How does a helical binder grip a surface made largely of loops? This site on a bacterial S-adenosylhomocysteine hydrolase mixes nonpolar side chains, charged groups and exposed backbone, so a 77-residue minibinder must cover greasy patches without stranding polar atoms. All structures and binding effects here are computed, and only experiments could confirm them.

Target sequence: MKSRQTTLLSQVRSRIDRKRNAVVLRQDFRDLGKYDQVGRCLLRLVKEGRLIKIGQGIYVRAAVSPLDEQPALPKSLNSLAVEAMQKMGIPTGPTATERDYNEGKSTQVPTGRTIGVRKRVRRHIGYNGYTMKFEHVT

Starting binder: QKRKRIKKLLKEILKFIEKGDKIEDFRAWLKKKDKEELEEIKFILEFLKDIKPFYKNYRKARMIIEYLKEVEKLLNQ

Predicted structure:
Amino acid sequence: MKSRQTTLLSQVRSRIDRKRNAVVLRQDFRDLGKYDQVGRCLLRLVKEGRLIKIGQGIYVRAAVSPLDEQPALPKSLNSLAVEAMQKMGIPTGPTATERDYNEGKSTQVPTGRTIGVRKRVRRHIGYNGYTMKFEHVT
Amino acid sequence: QKRKRIKKLLKEILKFIEKGDKIEDFRAWLKKKDKEELEEIKFILEFLKDIKPFYKNYRKARMIIEYLKEVEKLLNQ
């Protein structure tokens, strides 16, 4: 049976399979279906282990964990968060700490879980209890 | 086969992190790897970067960042 939801899931899955990007946004599918319908399709793909949800409307293609073969992020959460910001049209840049290190003003390697954004971000991005921080930069 | 290789690489990477070996030793080990193995090492390092024992330990977090920098140098040659 080809219900509207079944056809939509097929279209969403097909688009995901063709894309190269690790990050998949709900808004990438607004041409295919309504907000809630697309959301249910993406949740189905998360339950199937094809996607991992890292924030509201933000998903990534699942890789296989090198520890236990469960779904895992394909890249660092930092890299995925930057990719998500770029897809949402939010420019990124170096944090104050990163700038100081890059300019030779500090010898401390930046290891923080912070990305610099040029617009205010009120979203949560996280995975398995690990959450990204956002620093507004100019 | 791929699963077994990734687990072997993970074990070796964990040894480097625990021992705190000089970056030159890690670099020499990397030079023995083909491109597919380098991609797998990069994936493992990025995975470790996001889990609690490693991001909560500044020495280990710094080492992972430095190791990733070395892997990327070889992949971008």

Each step makes a substitution in the running best, initially the starting binder, and is judged against it.

## Step 1: position 43

For predicted binding, is F43M an upgrade or a downgrade?

Result: A large downgrade. The binder's F43, in helix 3, rests against the target's A63, P66 and P74. With methionine, no reliable bound arrangement emerges, suggesting that a flexible chain cannot replace the flat ring.

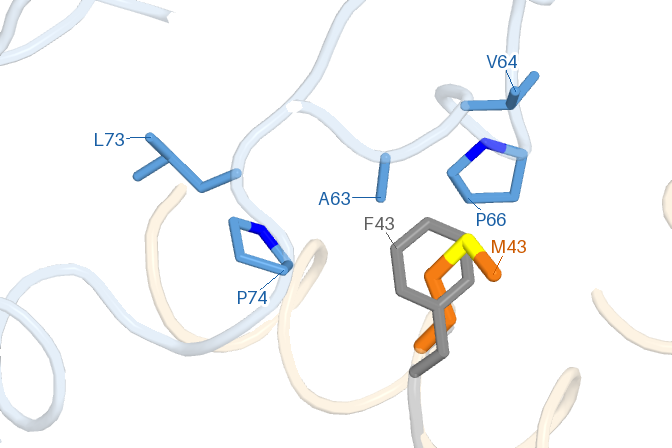
F43M near target A63, P66 and P74, with the old side chain gray, the new one orange and target residues blue. Dashes in these pictures mark polar contacts in a single prediction; the text goes by what most predictions agree on, which may be fewer bonds.

## Step 2: position 50

How would modelled binding shift if the binder took on D50N?

Result: It would probably strengthen. In helix 3, aspartate touches the target's S76, L77 and Y130 and hydrogen-bonds to the L77 backbone. Asparagine keeps that bond, adds another to the K75 backbone, and lies against L73 and S76. An amide can donate hydrogen bonds as well as accept them, which plausibly suits exposed backbone. D50N joins the running best.

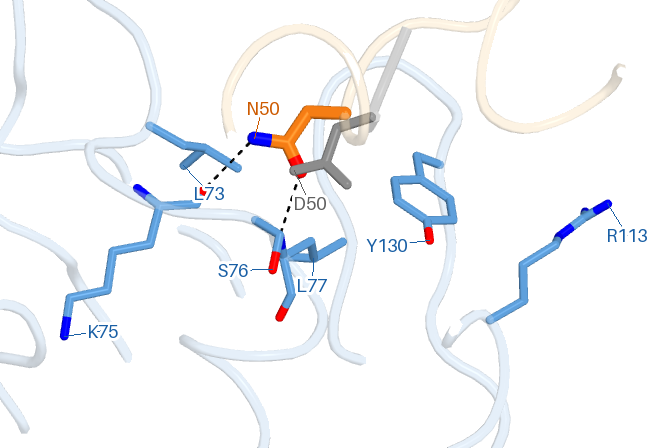
D50N beside target L73, K75, S76, L77 and Y130.

## Step 3: position 55

Does Y55E improve predicted binding?

Result: No, it is predicted to bind far worse. The binder's Y55, in helix 4, leans on the target's R113 and Y130. Glutamate still reaches both and even forms a salt bridge with R113, while the binder's A61 loses target T111. Apparently the charge pair cannot repay the loss of the ring.

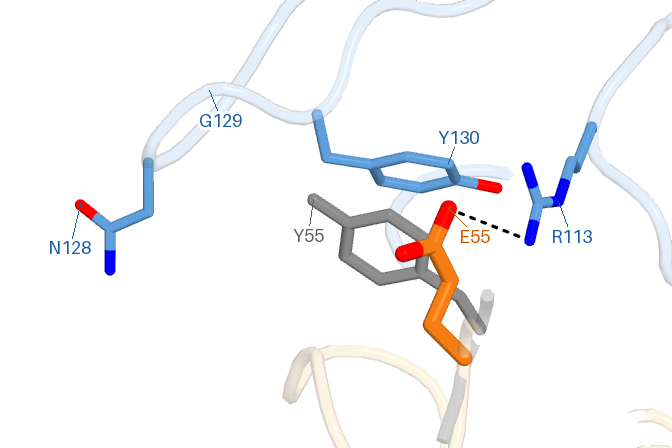
Y55E beside target R113 and Y130.

## Step 4: position 47

Is F47Y predicted to strengthen or weaken binding?

Result: Predicted to weaken it. The binder's F47, in helix 3, covers the target's S65, P66, L67 and A72. Tyrosine keeps these contacts and hydrogen-bonds to S65, but stripping water from its hydroxyl may cost more than that bond returns.

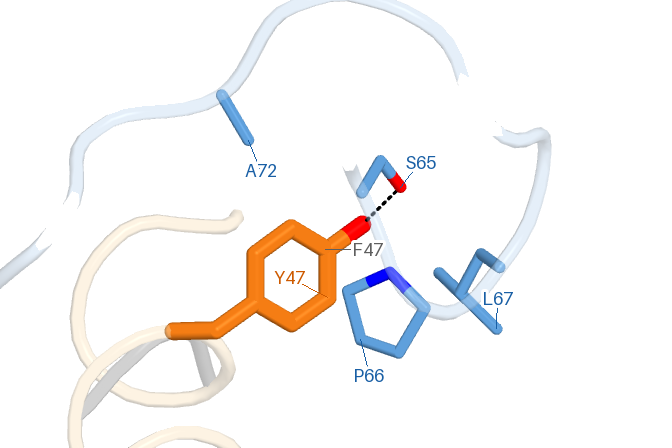
F47Y beside target S65, P66, L67 and A72.

## Step 5: position 65

Does I65K undermine what the running best does well?

Result: Yes, it undermines predicted binding. Isoleucine, in helix 5, meets the target's V109 and T111. Lysine keeps V109 and trades T111 for a hydrogen bond to the P110 backbone. A long, charged chain seems poorly suited here.

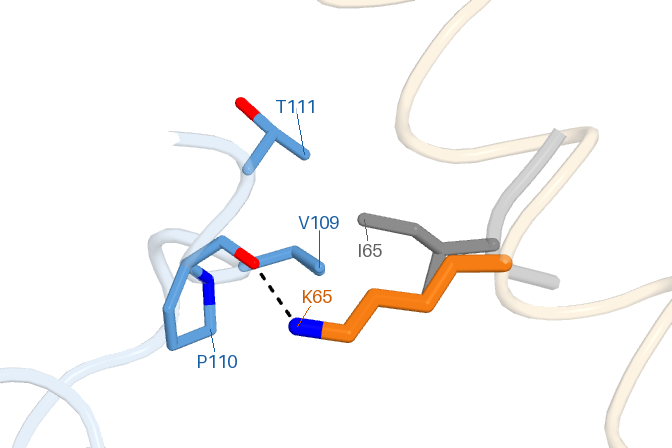
I65K beside target V109, P110 and T111.

## Step 6: position 47

Is F47I expected to keep, gain or lose binding?

Result: Likely to lose a great deal. Isoleucine touches the target's P66 and P74 but abandons S65, L67 and A72. The binder's I6 and N50 also lose target P66 and L73, respectively. Being nonpolar appears insufficient without the ring's shape.

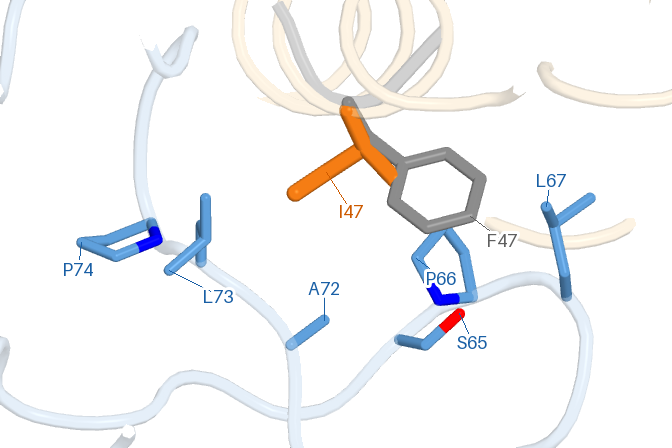
F47I beside target S65, P66, L67, A72 and P74.

## Step 7: position 10

In predicted binding, is L10N an upgrade or a downgrade?

Result: A steep downgrade. From helix 1, L10 nestles against the target's P66 and L67. With asparagine, the complex cannot be modelled convincingly, perhaps because these nonpolar side chains offer an amide no partner.

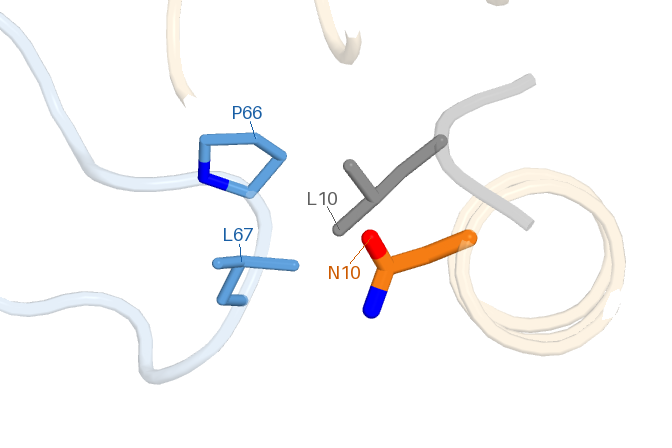
L10N beside target P66 and L67.

## Step 8: position 55

How would Y55F shift modelled binding?

Result: It would likely weaken. Phenylalanine stays against the target's Y130 and reaches G129, but exchanges packing against R113 for a backbone hydrogen bond to it. Since it fares better than glutamate, both ring and hydroxyl probably contribute.

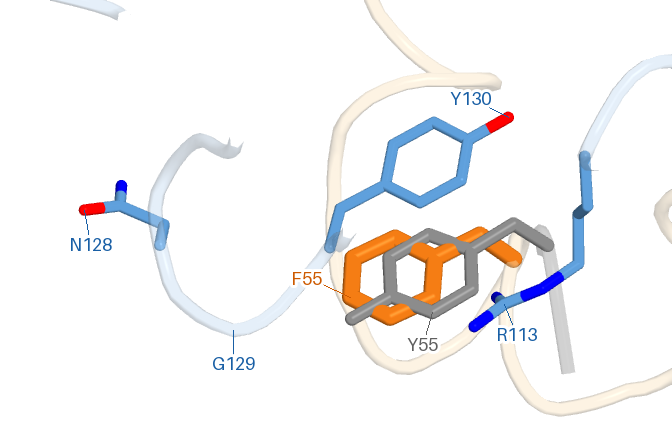
Y55F beside target R113, G129 and Y130.

## Step 9: position 47

Does F47H raise predicted binding?

Result: No, the prediction falls sharply. Histidine hydrogen-bonds to the target's S65 and retains P66 and L67, but misses A72. The binder's L10 and F43 lose target P66 and P74, respectively. A smaller, more polar ring seems to loosen the whole cluster.

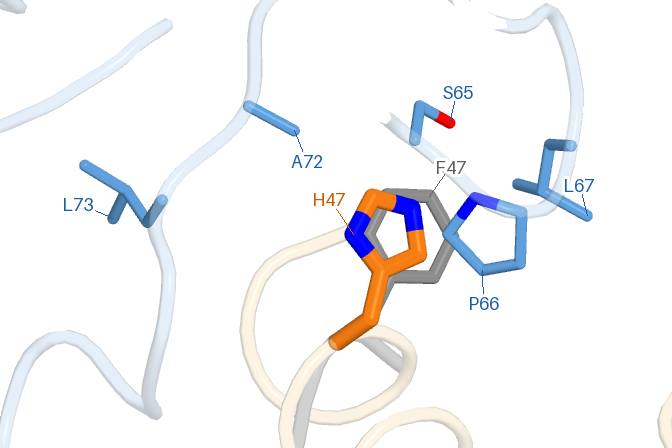
F47H beside target S65, P66, L67 and A72.

## Step 10: position 43

With N50 now in the binder, is F43M predicted to strengthen or weaken binding?

Result: Predicted to weaken it greatly. The ring against the target's A63, P66 and P74 is gone, and the binder again finds no dependable placement. N50 does not appear to compensate.

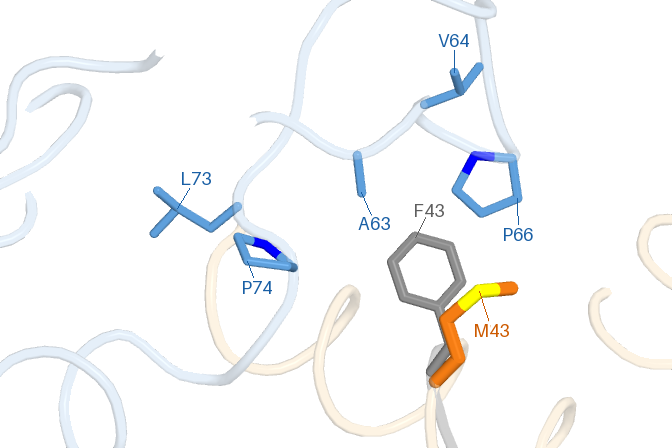
F43M near target A63, P66 and P74.

## Step 11: position 62

Does R62M undermine the running best?

Result: Yes, predicted binding drops. In helix 5, arginine and methionine both touch the target's V109, so the contacts do not explain the loss.

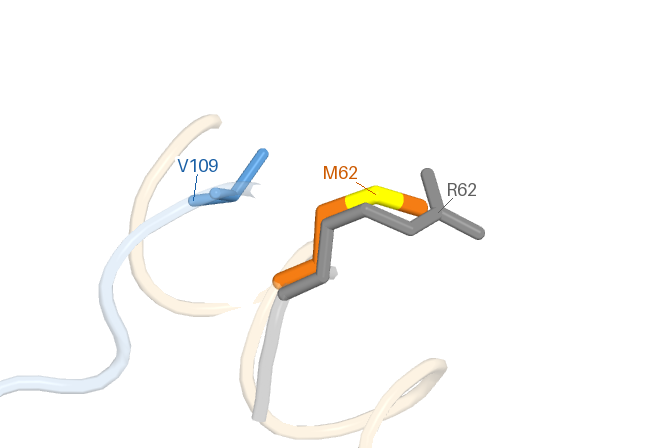
R62M beside target V109.

## Step 12: position 43

Would we expect F43Y to keep, gain or lose binding?

Result: Likely to lose binding. Tyrosine preserves contact with the target's A63, P66 and P74 and adds a hydrogen bond to the V64 backbone. As at binder position 47, the hydroxyl may cost more to accommodate than it earns.

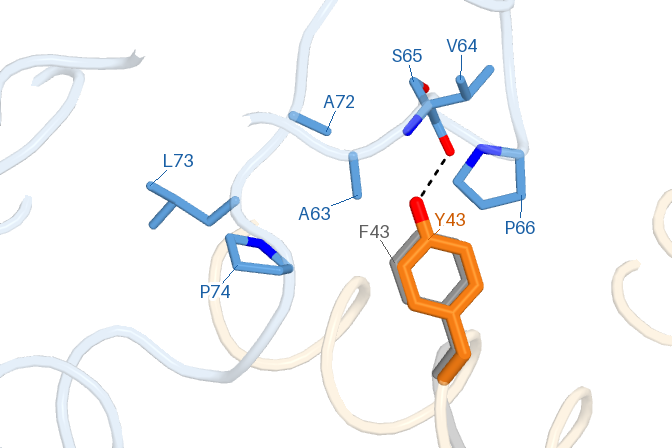
F43Y beside target A63, V64, P66 and P74.

## Step 13: position 3

For predicted binding, is R3H an upgrade or a downgrade?

Result: Neither; a sideways move. In helix 1, arginine's salt bridge to the target's E69 gives way to a histidine hydrogen bond with the same residue. A polar partner seems sufficient, and the running best retains R3.

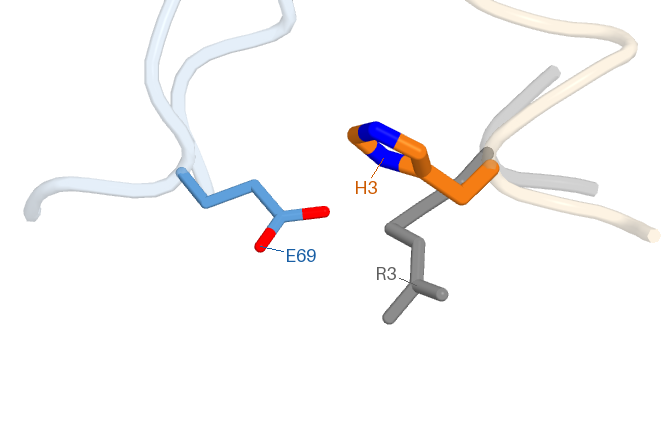
R3H beside target E69.

## Step 14: position 65

How would modelled binding shift with I65A?

Result: It would probably strengthen. Alanine keeps the target's V109 and releases T111. The binder's K49 gains hydrogen bonds to target N78 and the T111 backbone, and the binder's E46 exchanges its bond to the target's S76 backbone for packing. Binder Y58 loses a hydrogen bond to target V109, and binder R62 loses contact with it.

With lysine worse and alanine better, we can infer that less bulk may let the surrounding interface settle. I65A joins the running best.

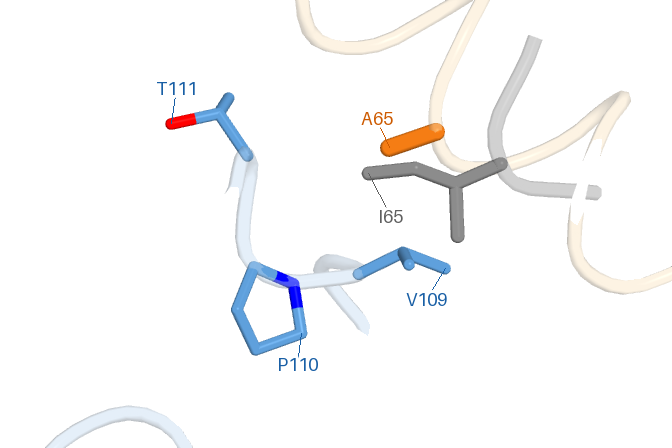
I65A beside target V109, P110 and T111.

## Step 15: position 49

Does K49Q improve predicted binding?

Result: No, it stays about the same. Glutamine, in helix 3, only grazes the target, giving up lysine's hydrogen bonds to N78 and the T111 backbone. The binder's N50 gains target Y127, while its I44 loses target P66. Those bonds appear dispensable, so they are unlikely to explain the previous gain alone. K49 stays.

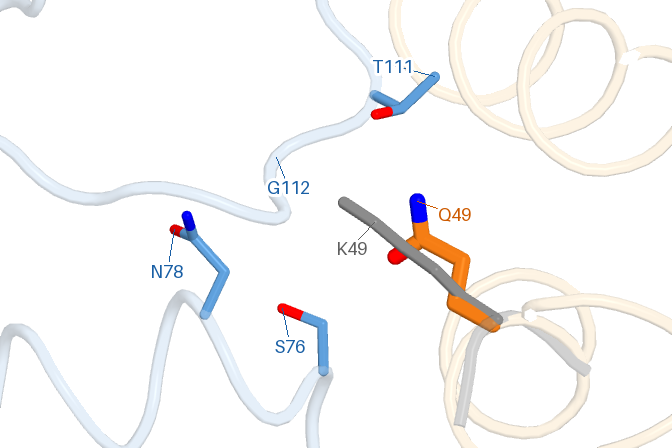
K49Q near target S76, N78 and T111.

## Step 16: position 62

Is R62Q predicted to strengthen or weaken binding?

Result: Neither; predicted binding holds about level. Arginine now lies against the target's Q108 and T111, whereas glutamine hydrogen-bonds to the V109 backbone. A polar tip may matter more than charge, although methionine was tried before I65A, which clouds the comparison. R62 stays.

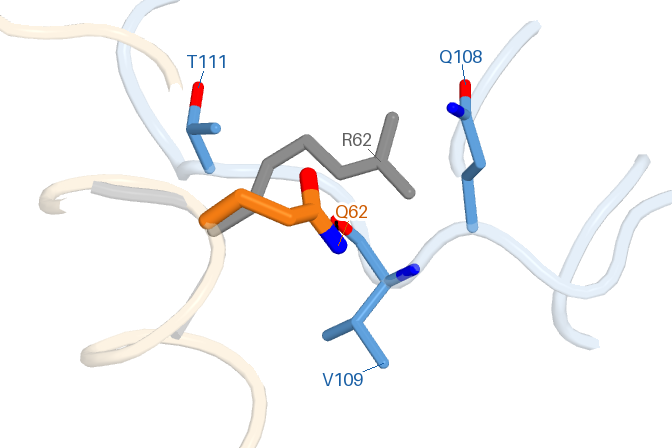
R62Q beside target Q108, V109 and T111.

## Step 17: position 43

Does F43V undermine the running best?

Result: Yes, it undermines modelled binding. Valine makes no lasting contact, apparently too short to reach the target's A63, P66 and P74, and the binder's I44 also leaves P66. Why valine fares less badly than methionine is unclear from the contacts.

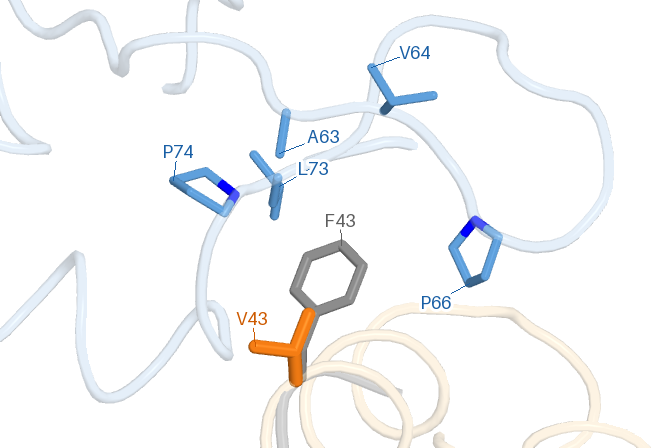
F43V near target A63, P66 and P74.

## Step 18: position 50

Is N50T expected to keep, gain or lose binding?

Result: Likely to lose heavily. Threonine touches the target's Y127 and Y130 but forfeits the hydrogen bonds to the K75 and L77 backbone. The binder's F43 also loses target A63 and P74. A short, branched side chain probably cannot bridge this loop as the amide does.

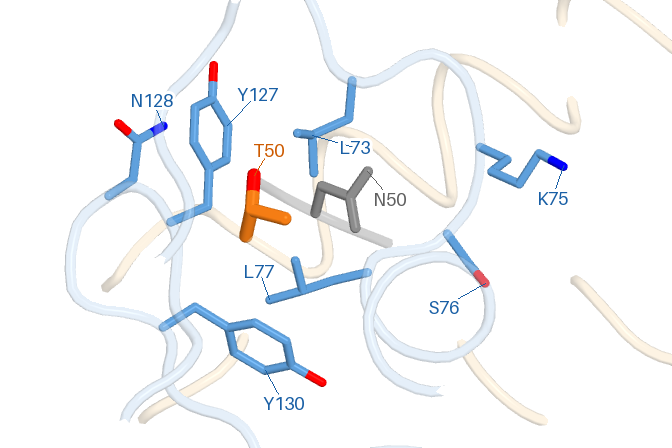
N50T beside target K75, L77, Y127 and Y130.

## What the target wants

The overall best is D50N+I65A, predicted to bind far better than the starting binder, in a confidently modelled complex.

Final binder: QKRKRIKKLLKEILKFIEKGDKIEDFRAWLKKKDKEELEEIKFILEFLKNIKPFYKNYRKARMIAEYLKEVEKLLNQ

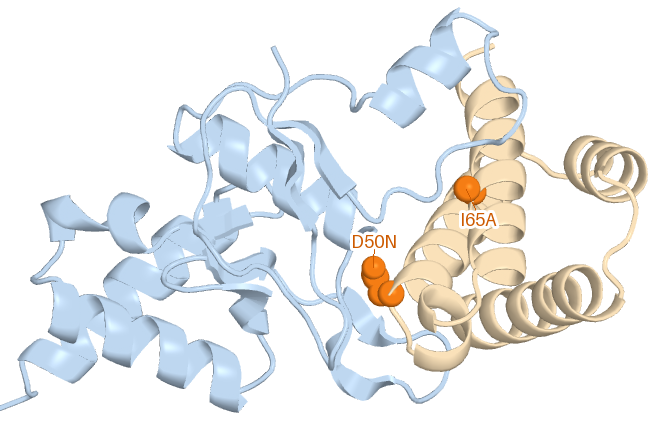
The final complex, with the target pale blue, the binder pale orange and the side chains changed by D50N+I65A as orange spheres.

The predictions favor a nonpolar cluster around the target's P66 and L67, built from the binder's L10, F43 and F47, with phenylalanine beating every alternative tried at the latter two positions. They favor asparagine at binder position 50, facing the target's K75 and L77 backbone, tyrosine at 55 against target Y130, and a small alanine at 65 beside target V109. Binder positions 3, 49 and 62 tolerate the polar replacements tried, though methionine at 62 is disfavored.

The predictions argue against adding polarity to the cluster, removing its rings, or placing lysine at binder position 65. Above all, they warn against trading a well-fitted side chain for a new hydrogen bond or salt bridge, an exchange that repeatedly lowers predicted binding here.